User: How can a small helical protein grip a site made largely of loops, where exposed backbone lies among greasy and charged side chains? The target is a proteinase inhibitor I42 chagasin domain-containing protein from Nocardia terpenica.

Target: MRIPLLIVALGLTLAACGTNHSGAADPTSAAAPPPTTAAAPPVNVGADGNGKDVTLAVGQNLVVTLAANHTTGYSWQTQDLDQKIVKQDGDPEYHPAVTTSNPPIGSGGTSVWHFTGASPGTTTLVLNYARSWEQNTAPAEHFTTTIHVR

Starting binder: SLSMEEIREEMYKILQRANNGEEGWIDDLVELFKENKLSAKEIEDLFKLYDVDDNDVMKHVIKKVMEQ

Predicted starting complex, target first:
């Protein structure tokens, strides 16, 4: 049973100790990894960012935090976002305002949305605070920001 | 079927899930009340018991429970 396995990455020059696969020493694989830029810190935006502009670098995170109270039946919902320019990272989180065990019903909290600048361009993020069963009613709250990815 | 005490306990758990931001809690209330054949009055009394201030949620739940 052979273990032709293993090893590997020779940026360390010494790490590779494979059987017939000293291929870690292949000089024709000298393609540089993509340039690594130090990640810019996340941009954090609350309700006071409504109607304003945000600038992101490609790969930079945007975090939008908005007040919400789930026991009212209202929730924040995205309108169509151009995912080629700004990608939504997963589902929104909800952070209760009261973190003790058994908080009062209706204590409220915040809805937290994560995005990443995906490619250069400009798009508008729209979040509407609405109840899913009230389709013919204007949203109770509205949040809009223009996002510039460069 | 559940006793009224058990229904109150299940409703409280569902409301705490809502407090924590979990989705689907309204549908879970509708299912709980429908399976146990609660009347509109009983549902109203439960909403008052837990001081859930939003009459629009209560009305929606009652409407869904009473649909055929």
């Amino acid at each position: 049973m052979r273990i032709p396995l293993l090893i590997v990455a020779l940026g360390l020059t010494l790490a590779a100790c494979g059987t017939n696969h000293s291929g870690a020493a292949d000089p024709t694989s000298a393609a540089a990894p993509p340039p690594t830029t130090a990640a810019a810190p996340p941009v954090n935006v609350g309700a006071d960012g409504n109607g304003k502009d945000v600038t992101l670098a490609v790969g930079q995170n945007l975090v939008v935090t908005l007040a919400a109270n789930h026991t009212t039946g209202y929730s924040w919902q995205t309108q169509d976002l151009d995912q080629k320019i700004v990608k939504q990272d997963g589902d929104p989180e909800y952070h209760p305002a009261v973190t003790t065990s058994n908080p009062p019903i209706g204590s409220g909290g915040t809805s937290v949305w994560h995005f990443t600048g995906a490619s250069p361009g400009t798009t508008t993020l729209v979040l509407n605070y609405a109840r899913s069963w009230e389709q013919n009613t204007a949203p109770a709250e509205h949040f809009t920001t223009t996002i510039h990815v460069r | 079927s559940l006793s009224m005490e058990e229904i109150r306990e299940e409703m409280y758990k569902i409301l705490q899930r809502a407090n924590n931001g979990e989705e689907g809690w309204i549908d879970d209330l509708v299912e709980l009340f429908k399976e146990n054949k609660l009347s509109a009055k009983e549902i109203e009394d439960l909403f008052k018991l837990y001081d859930v201030d939003d009459n629009d949620v209560m009305k929606h739940v009652i409407k869904k429970v009473m649909e055929q």

Expert: It must cover the greasy patches without burying polar groups unpartnered. All structures and binding outcomes here are computed, not measured. Residues cited up to 68 are the binder's, and those from 69 onward are the target's.

User: Tyr12 rests on target Ile105, Ala18 grazes His70 and Thr71, and Asn20 grazes Tyr94 and Pro96. Would Tyr12→Ala, Ala18→Ile and Asn20→Val make a poorer binder?

Expert: Yes, a far poorer one is predicted. No reliable pose emerges, so the cause is unclear.

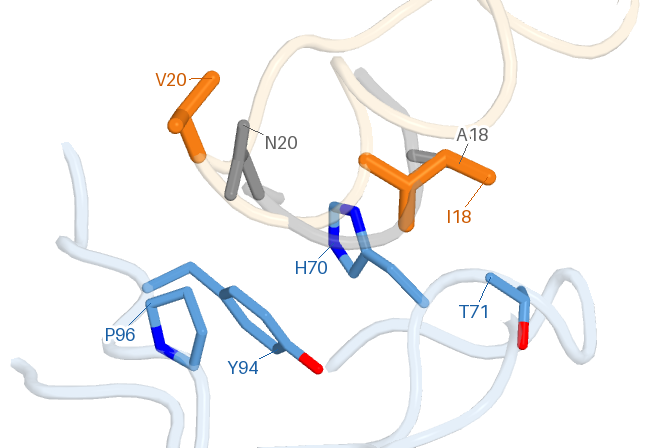
Ala18→Ile and Asn20→Val, overlaid on the earlier pose near His70, Thr71, Tyr94 and Pro96, with old side chains gray, new ones orange and target residues blue. Throughout, dashed lines are the polar contacts of just the one model drawn; the description keeps to bonds found in a majority of the models.

User: Gln16 and Asn19 touch Ile105 and hydrogen-bond to its loop's backbone, while Glu22 brushes His70. Do Gln16→Asp, Asn19→Lys and Glu22→Trp improve affinity?

Expert: No, predicted affinity drops sharply, with no credible pose. Charged replacements may suit those backbone bonds less than amides do.

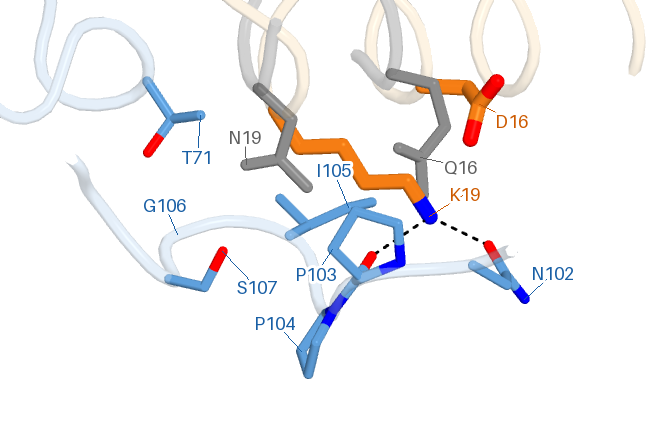
Asn19→Lys and Gln16→Asp beside target residues Asn102 to Ser107.

User: Asn20 barely reaches the target, Asp51 has no steady contact, and Asp54 forms a salt bridge with Arg131. Do Asn20→Tyr, Asp51→Leu and Asp54→Glu give better affinity?

Expert: Yes, better predicted affinity, making this the running best. Tyr20 lies against Pro96 and Pro103, Leu51 meets Ile105, and Glu54 trades the bridge for contact with Thr72. Extra nonpolar burial probably helps, though the changes share the credit.

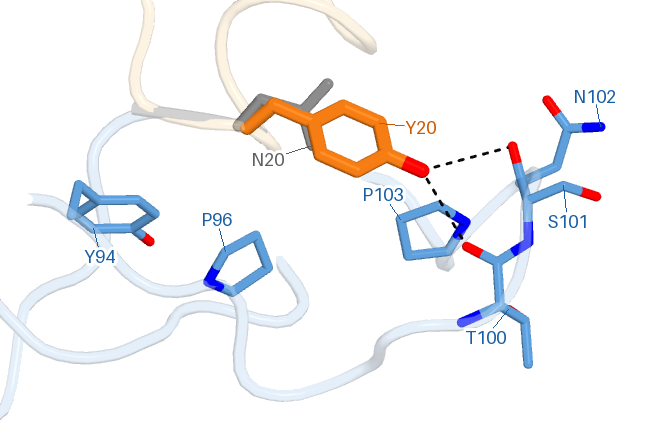
Asn20→Tyr near Tyr94, Pro96 and Pro103.

User: Leu15 and Leu51 both touch Ile105. Which binds tighter, the running best or a variant with Leu15→Ile and Leu51→Asp?

Expert: The running best, by a wide predicted margin. Ile15 still touches Ile105, but Asp51 does not, and binder Trp25 loses His70. Branching near the backbone at 15 may shift the fit.

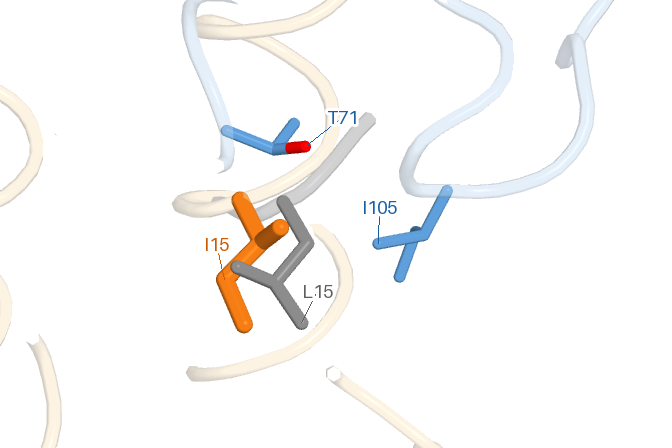
Leu15→Ile beside Thr71 and Ile105.

User: How do Tyr12→Asn and Leu15→Tyr look, replacing two contacts with Ile105?

Expert: Poor; predicted binding deteriorates. Asn12 loses touch, while Tyr15 keeps Ile105 and bonds to Thr71's backbone. However, Asn19 loses its bond to Gly106 and Trp25 leaves His70, suggesting the bulkier ring displaces its neighbors.

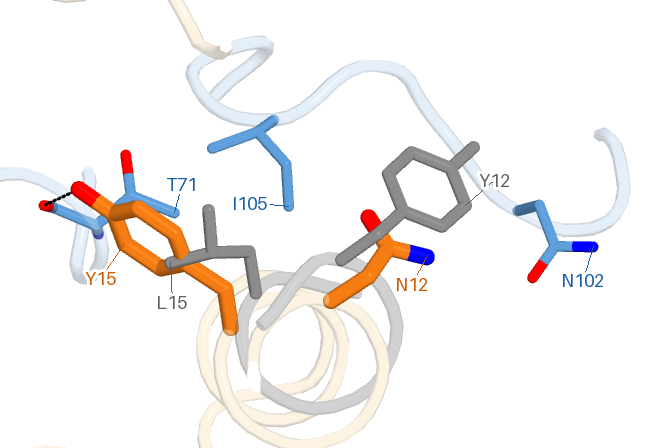
Leu15→Tyr and Tyr12→Asn near Thr71, Asn102 and Ile105.

User: Tyr12 covers Ile105, Gly21 skims His70 and Tyr94, and His60 rests on Trp133. Does binding rise after Tyr12→Asp, Gly21→Arg and His60→Gly?

Expert: No, it falls steeply in the prediction, with no dependable pose. Arginine may crowd the binder's turn, and glycine offers Trp133 no side chain.

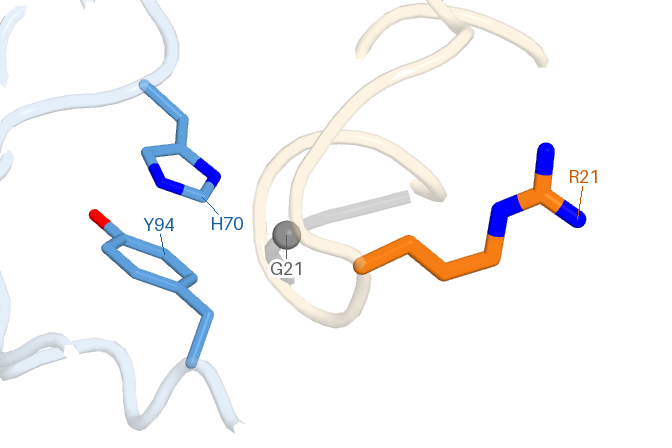
Gly21→Arg near His70 and Tyr94.

User: Ala18 skims His70 and Thr71, Asn19 bonds to the backbone of Pro103, Pro104 and Gly106, and Glu54 touches Thr72. Suppose Ala18→Val, Asn19→Asp and Glu54→Leu were present. Would binding weaken?

Expert: Yes, greatly, the prediction says, and the pose is uncertain. Aspartate cannot donate hydrogen bonds to backbone carbonyls, which may contribute.

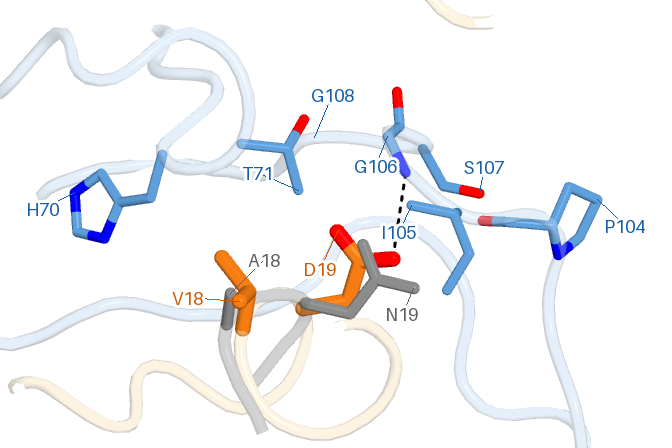
Asn19→Asp and Ala18→Val near His70, Thr71 and Pro104 to Gly108.

User: Leu15 touches Ile105, Gln16 bonds to Pro103's backbone, and Glu54 meets Thr72. Can you tell me whether Leu15→Ala, Gln16→Leu and Glu54→Asp improve affinity?

Expert: No, computed affinity drops heavily. No pose is trustworthy, but less cover for Ile105 and a missing amide are plausible causes.

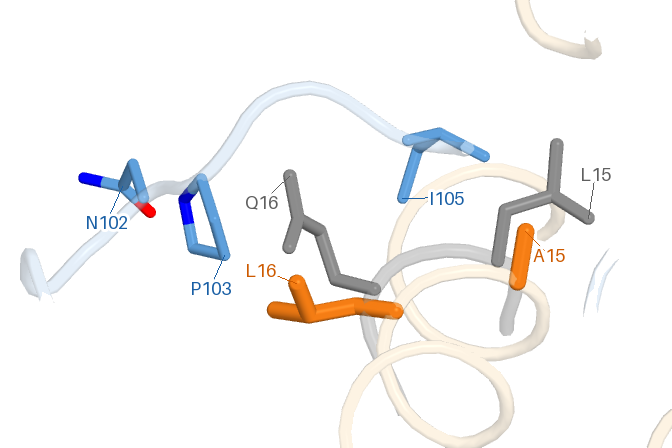
Gln16→Leu and Leu15→Ala beside Asn102, Pro103 and Ile105.

User: Tyr12 and Gln16 flank Ile105, while Val57 touches Thr72 and Trp133. Do Tyr12→Leu, Gln16→Asn and Val57→Gly beat the running best?

Expert: No, far poorer affinity is expected, without a settled pose. Asparagine may be too short to reach Pro103, and glycine may loosen the binder's fourth helix.

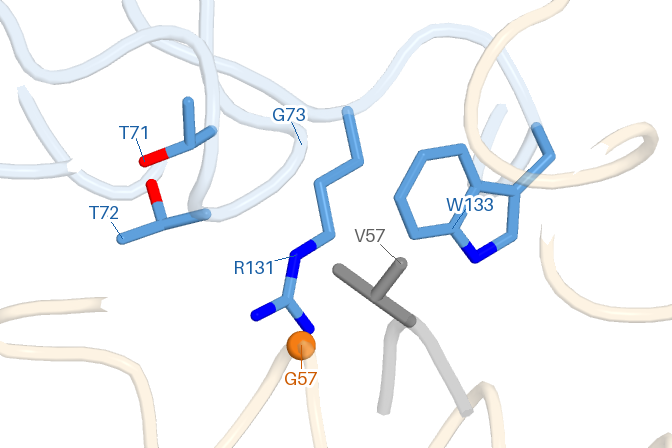
Val57→Gly near Thr72, Arg131 and Trp133.

User: Leu15 touches Ile105, Gln16 bonds to Pro103, and Asp56 pairs with Arg131 near Glu134. Compare Leu15→Ile, Gln16→Glu and Asp56→Glu with the running best: which binds tighter?

Expert: The running best is predicted to, by far. Ile15 keeps Ile105, but Leu51 loses it. Glu16 merely brushes Asn102, and Glu56 touches Arg131 without a salt bridge. Losing the hydrogen-bond donor at 16 probably hurts.

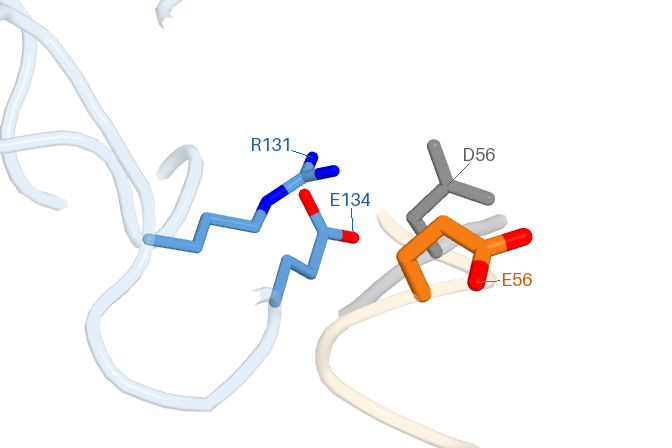
Asp56→Glu near Arg131 and Glu134.

User: Glu23 grazes His70, Trp25 bonds to His70's backbone and covers it and Thr71, and Glu54 touches Thr72. How do Glu23→Asn, Trp25→Glu and Glu54→Tyr look?

Expert: Very poor; predicted binding deteriorates and no convincing pose remains. Replacing tryptophan's broad ring with a charge is one likely cause.

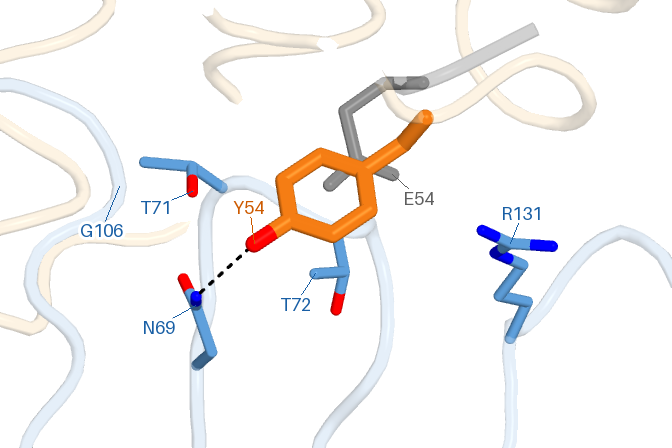
Glu54→Tyr near Thr71, Thr72 and Arg131.

User: Asn19 bonds to the Ile105 loop, Tyr20 lies on Pro96 and Pro103, and Leu51 touches Ile105. Does binding rise after Asn19→Ala, Tyr20→Leu and Leu51→Pro?

Expert: No, predicted binding falls. Leu20 keeps Pro103 and Pro51 keeps Ile105, but Ala19 only skims the loop, and Gln16's bond moves from Pro103 to Asn102. The lost backbone bonds seem the likeliest reason.

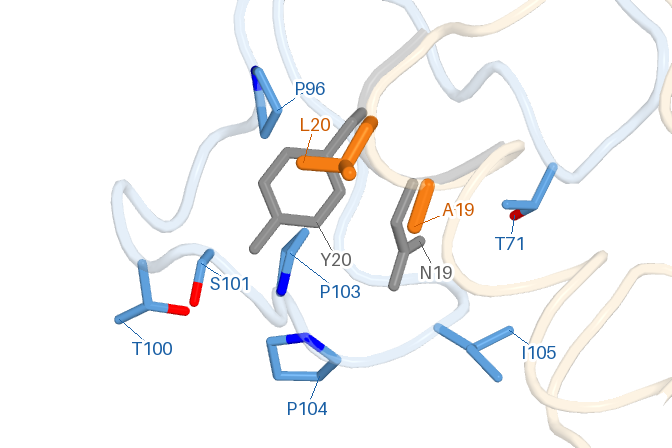
Asn19→Ala and Tyr20→Leu near Pro96, Pro103 and Ile105.

User: Tyr12 sits on Ile105, and Tyr20 on the two prolines. Would Tyr12→Gln with Tyr20→Leu make a poorer binder?

Expert: No, one predicted to be about as good, so the running best stays. Gln12 and Leu51 lose Ile105, and Leu20 only grazes the prolines. Apparently neither ring is essential.

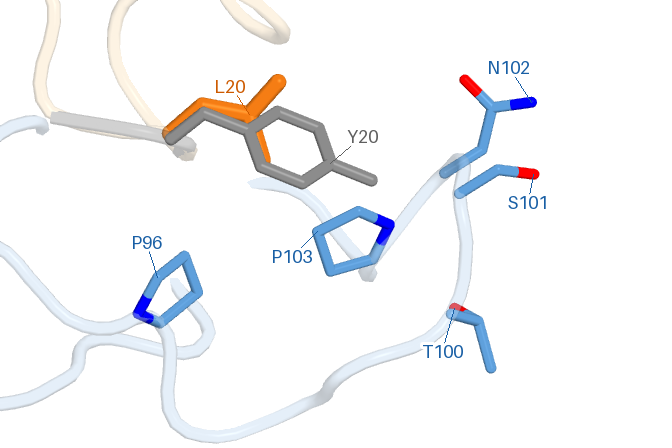
Tyr20→Leu near Pro96 and Pro103.

User: Asn19 holds the loop backbone and Asp56 pairs with Arg131. Do Asn19→Tyr and Asp56→Ala improve affinity?

Expert: No, modelled affinity drops sharply. Ala56 touches Arg131 but cannot pair with it. Tyr19 bonds to Val98's backbone instead, while Tyr12 and Gln16 lose Ile105, suggesting the ring disrupts the grip on the loop.

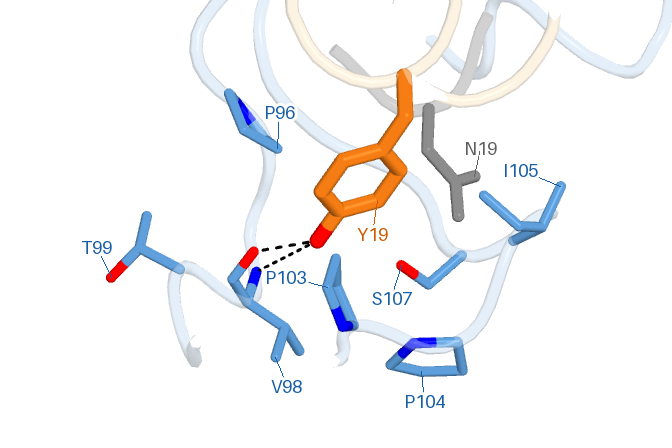
Asn19→Tyr near Pro96, Val98 and Pro103.

User: Asn19 bonds to Pro103, Pro104 and Gly106, and Glu23 hardly reaches His70. Do Asn19→Gln and Glu23→Leu give better affinity than the running best?

Expert: Yes, better predicted affinity, and both carry forward. Gln19 keeps those backbone bonds and reaches Thr71, while Leu23 settles against His70. The longer amide and added nonpolar contact may outweigh Leu51 leaving Ile105 and Val57 leaving Thr72.

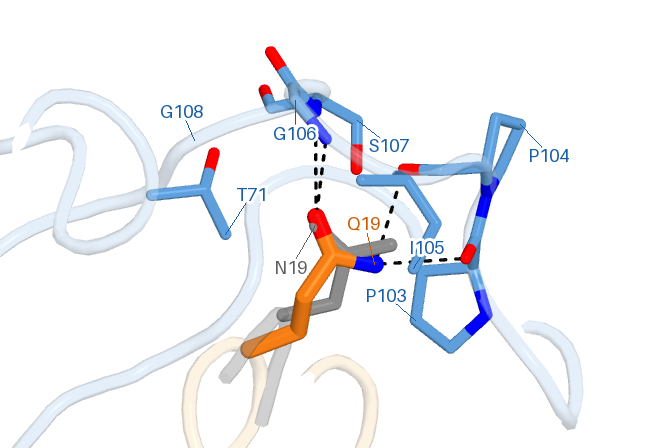
Asn19→Gln near Thr71 and Pro103 to Gly108.

User: Val52 and Lys64 have no steady target contact, and Asp56 pairs with Arg131. Which binds tighter, the running best or a variant with Val52→Pro, Asp56→Glu and Lys64→Leu?

Expert: The variant is predicted to, and becomes the running best. Pro52 and Leu64 make no steady contact, Glu56 loses the bridge and sits near like-charged Glu134, and Leu51 regains Ile105. These contacts hardly explain the gain, though proline might stiffen the binder's loop.

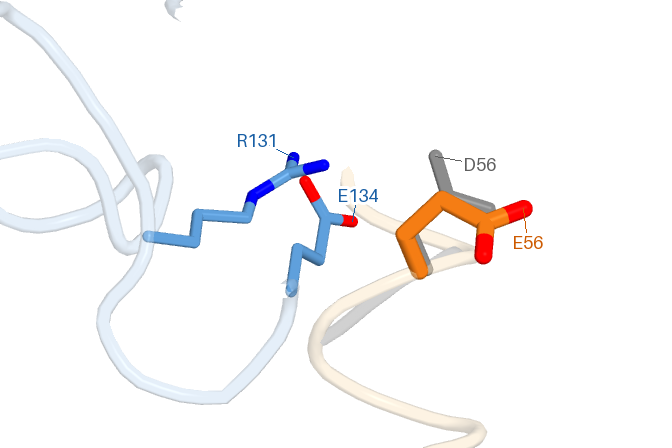
Asp56→Glu beside Arg131 and Glu134.

User: Which design is best overall?

Expert: That one, with a confident modelled interface and far better predicted binding than the start. It carries Asn19→Gln, Asn20→Tyr, Glu23→Leu, Asp51→Leu, Val52→Pro, Asp54→Glu, Asp56→Glu and Lys64→Leu.

Final binder: SLSMEEIREEMYKILQRAQYGELGWIDDLVELFKENKLSAKEIEDLFKLYLPDENEVMKHVIKLVMEQ

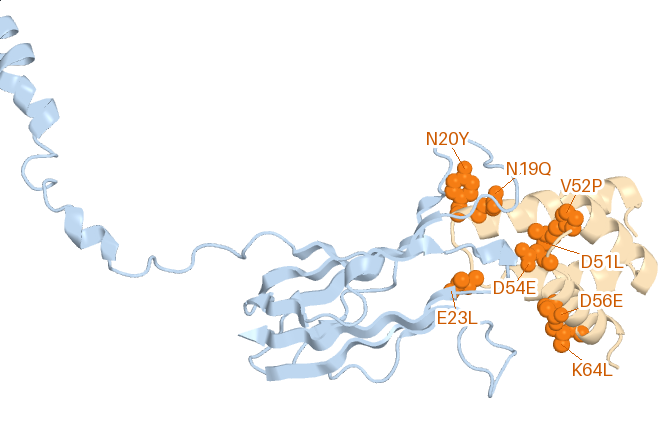
The final complex, with the target pale blue, the binder pale orange and side chains that differ from the start as orange spheres.

User: What does this target want from a binder?

Expert: The predictions favor neutral amides, Gln16 and Gln19, bonding to the loop backbone around Ile105, with Leu15 and Leu51 against that side chain. They favor nonpolar cover elsewhere too: Leu23 and Trp25 on His70, and Ile26, Val57 and His60 on Trp133. Glu54 supplies the final salt bridge to Arg131, while the tyrosines at 12 and 20 look more negotiable.

They disfavor charge at 16 or 19, a tiny or aromatic residue at 19, replacing Leu15 or Trp25, and glycine facing Trp133. Because changes always came in groups, each of these preferences is an inference.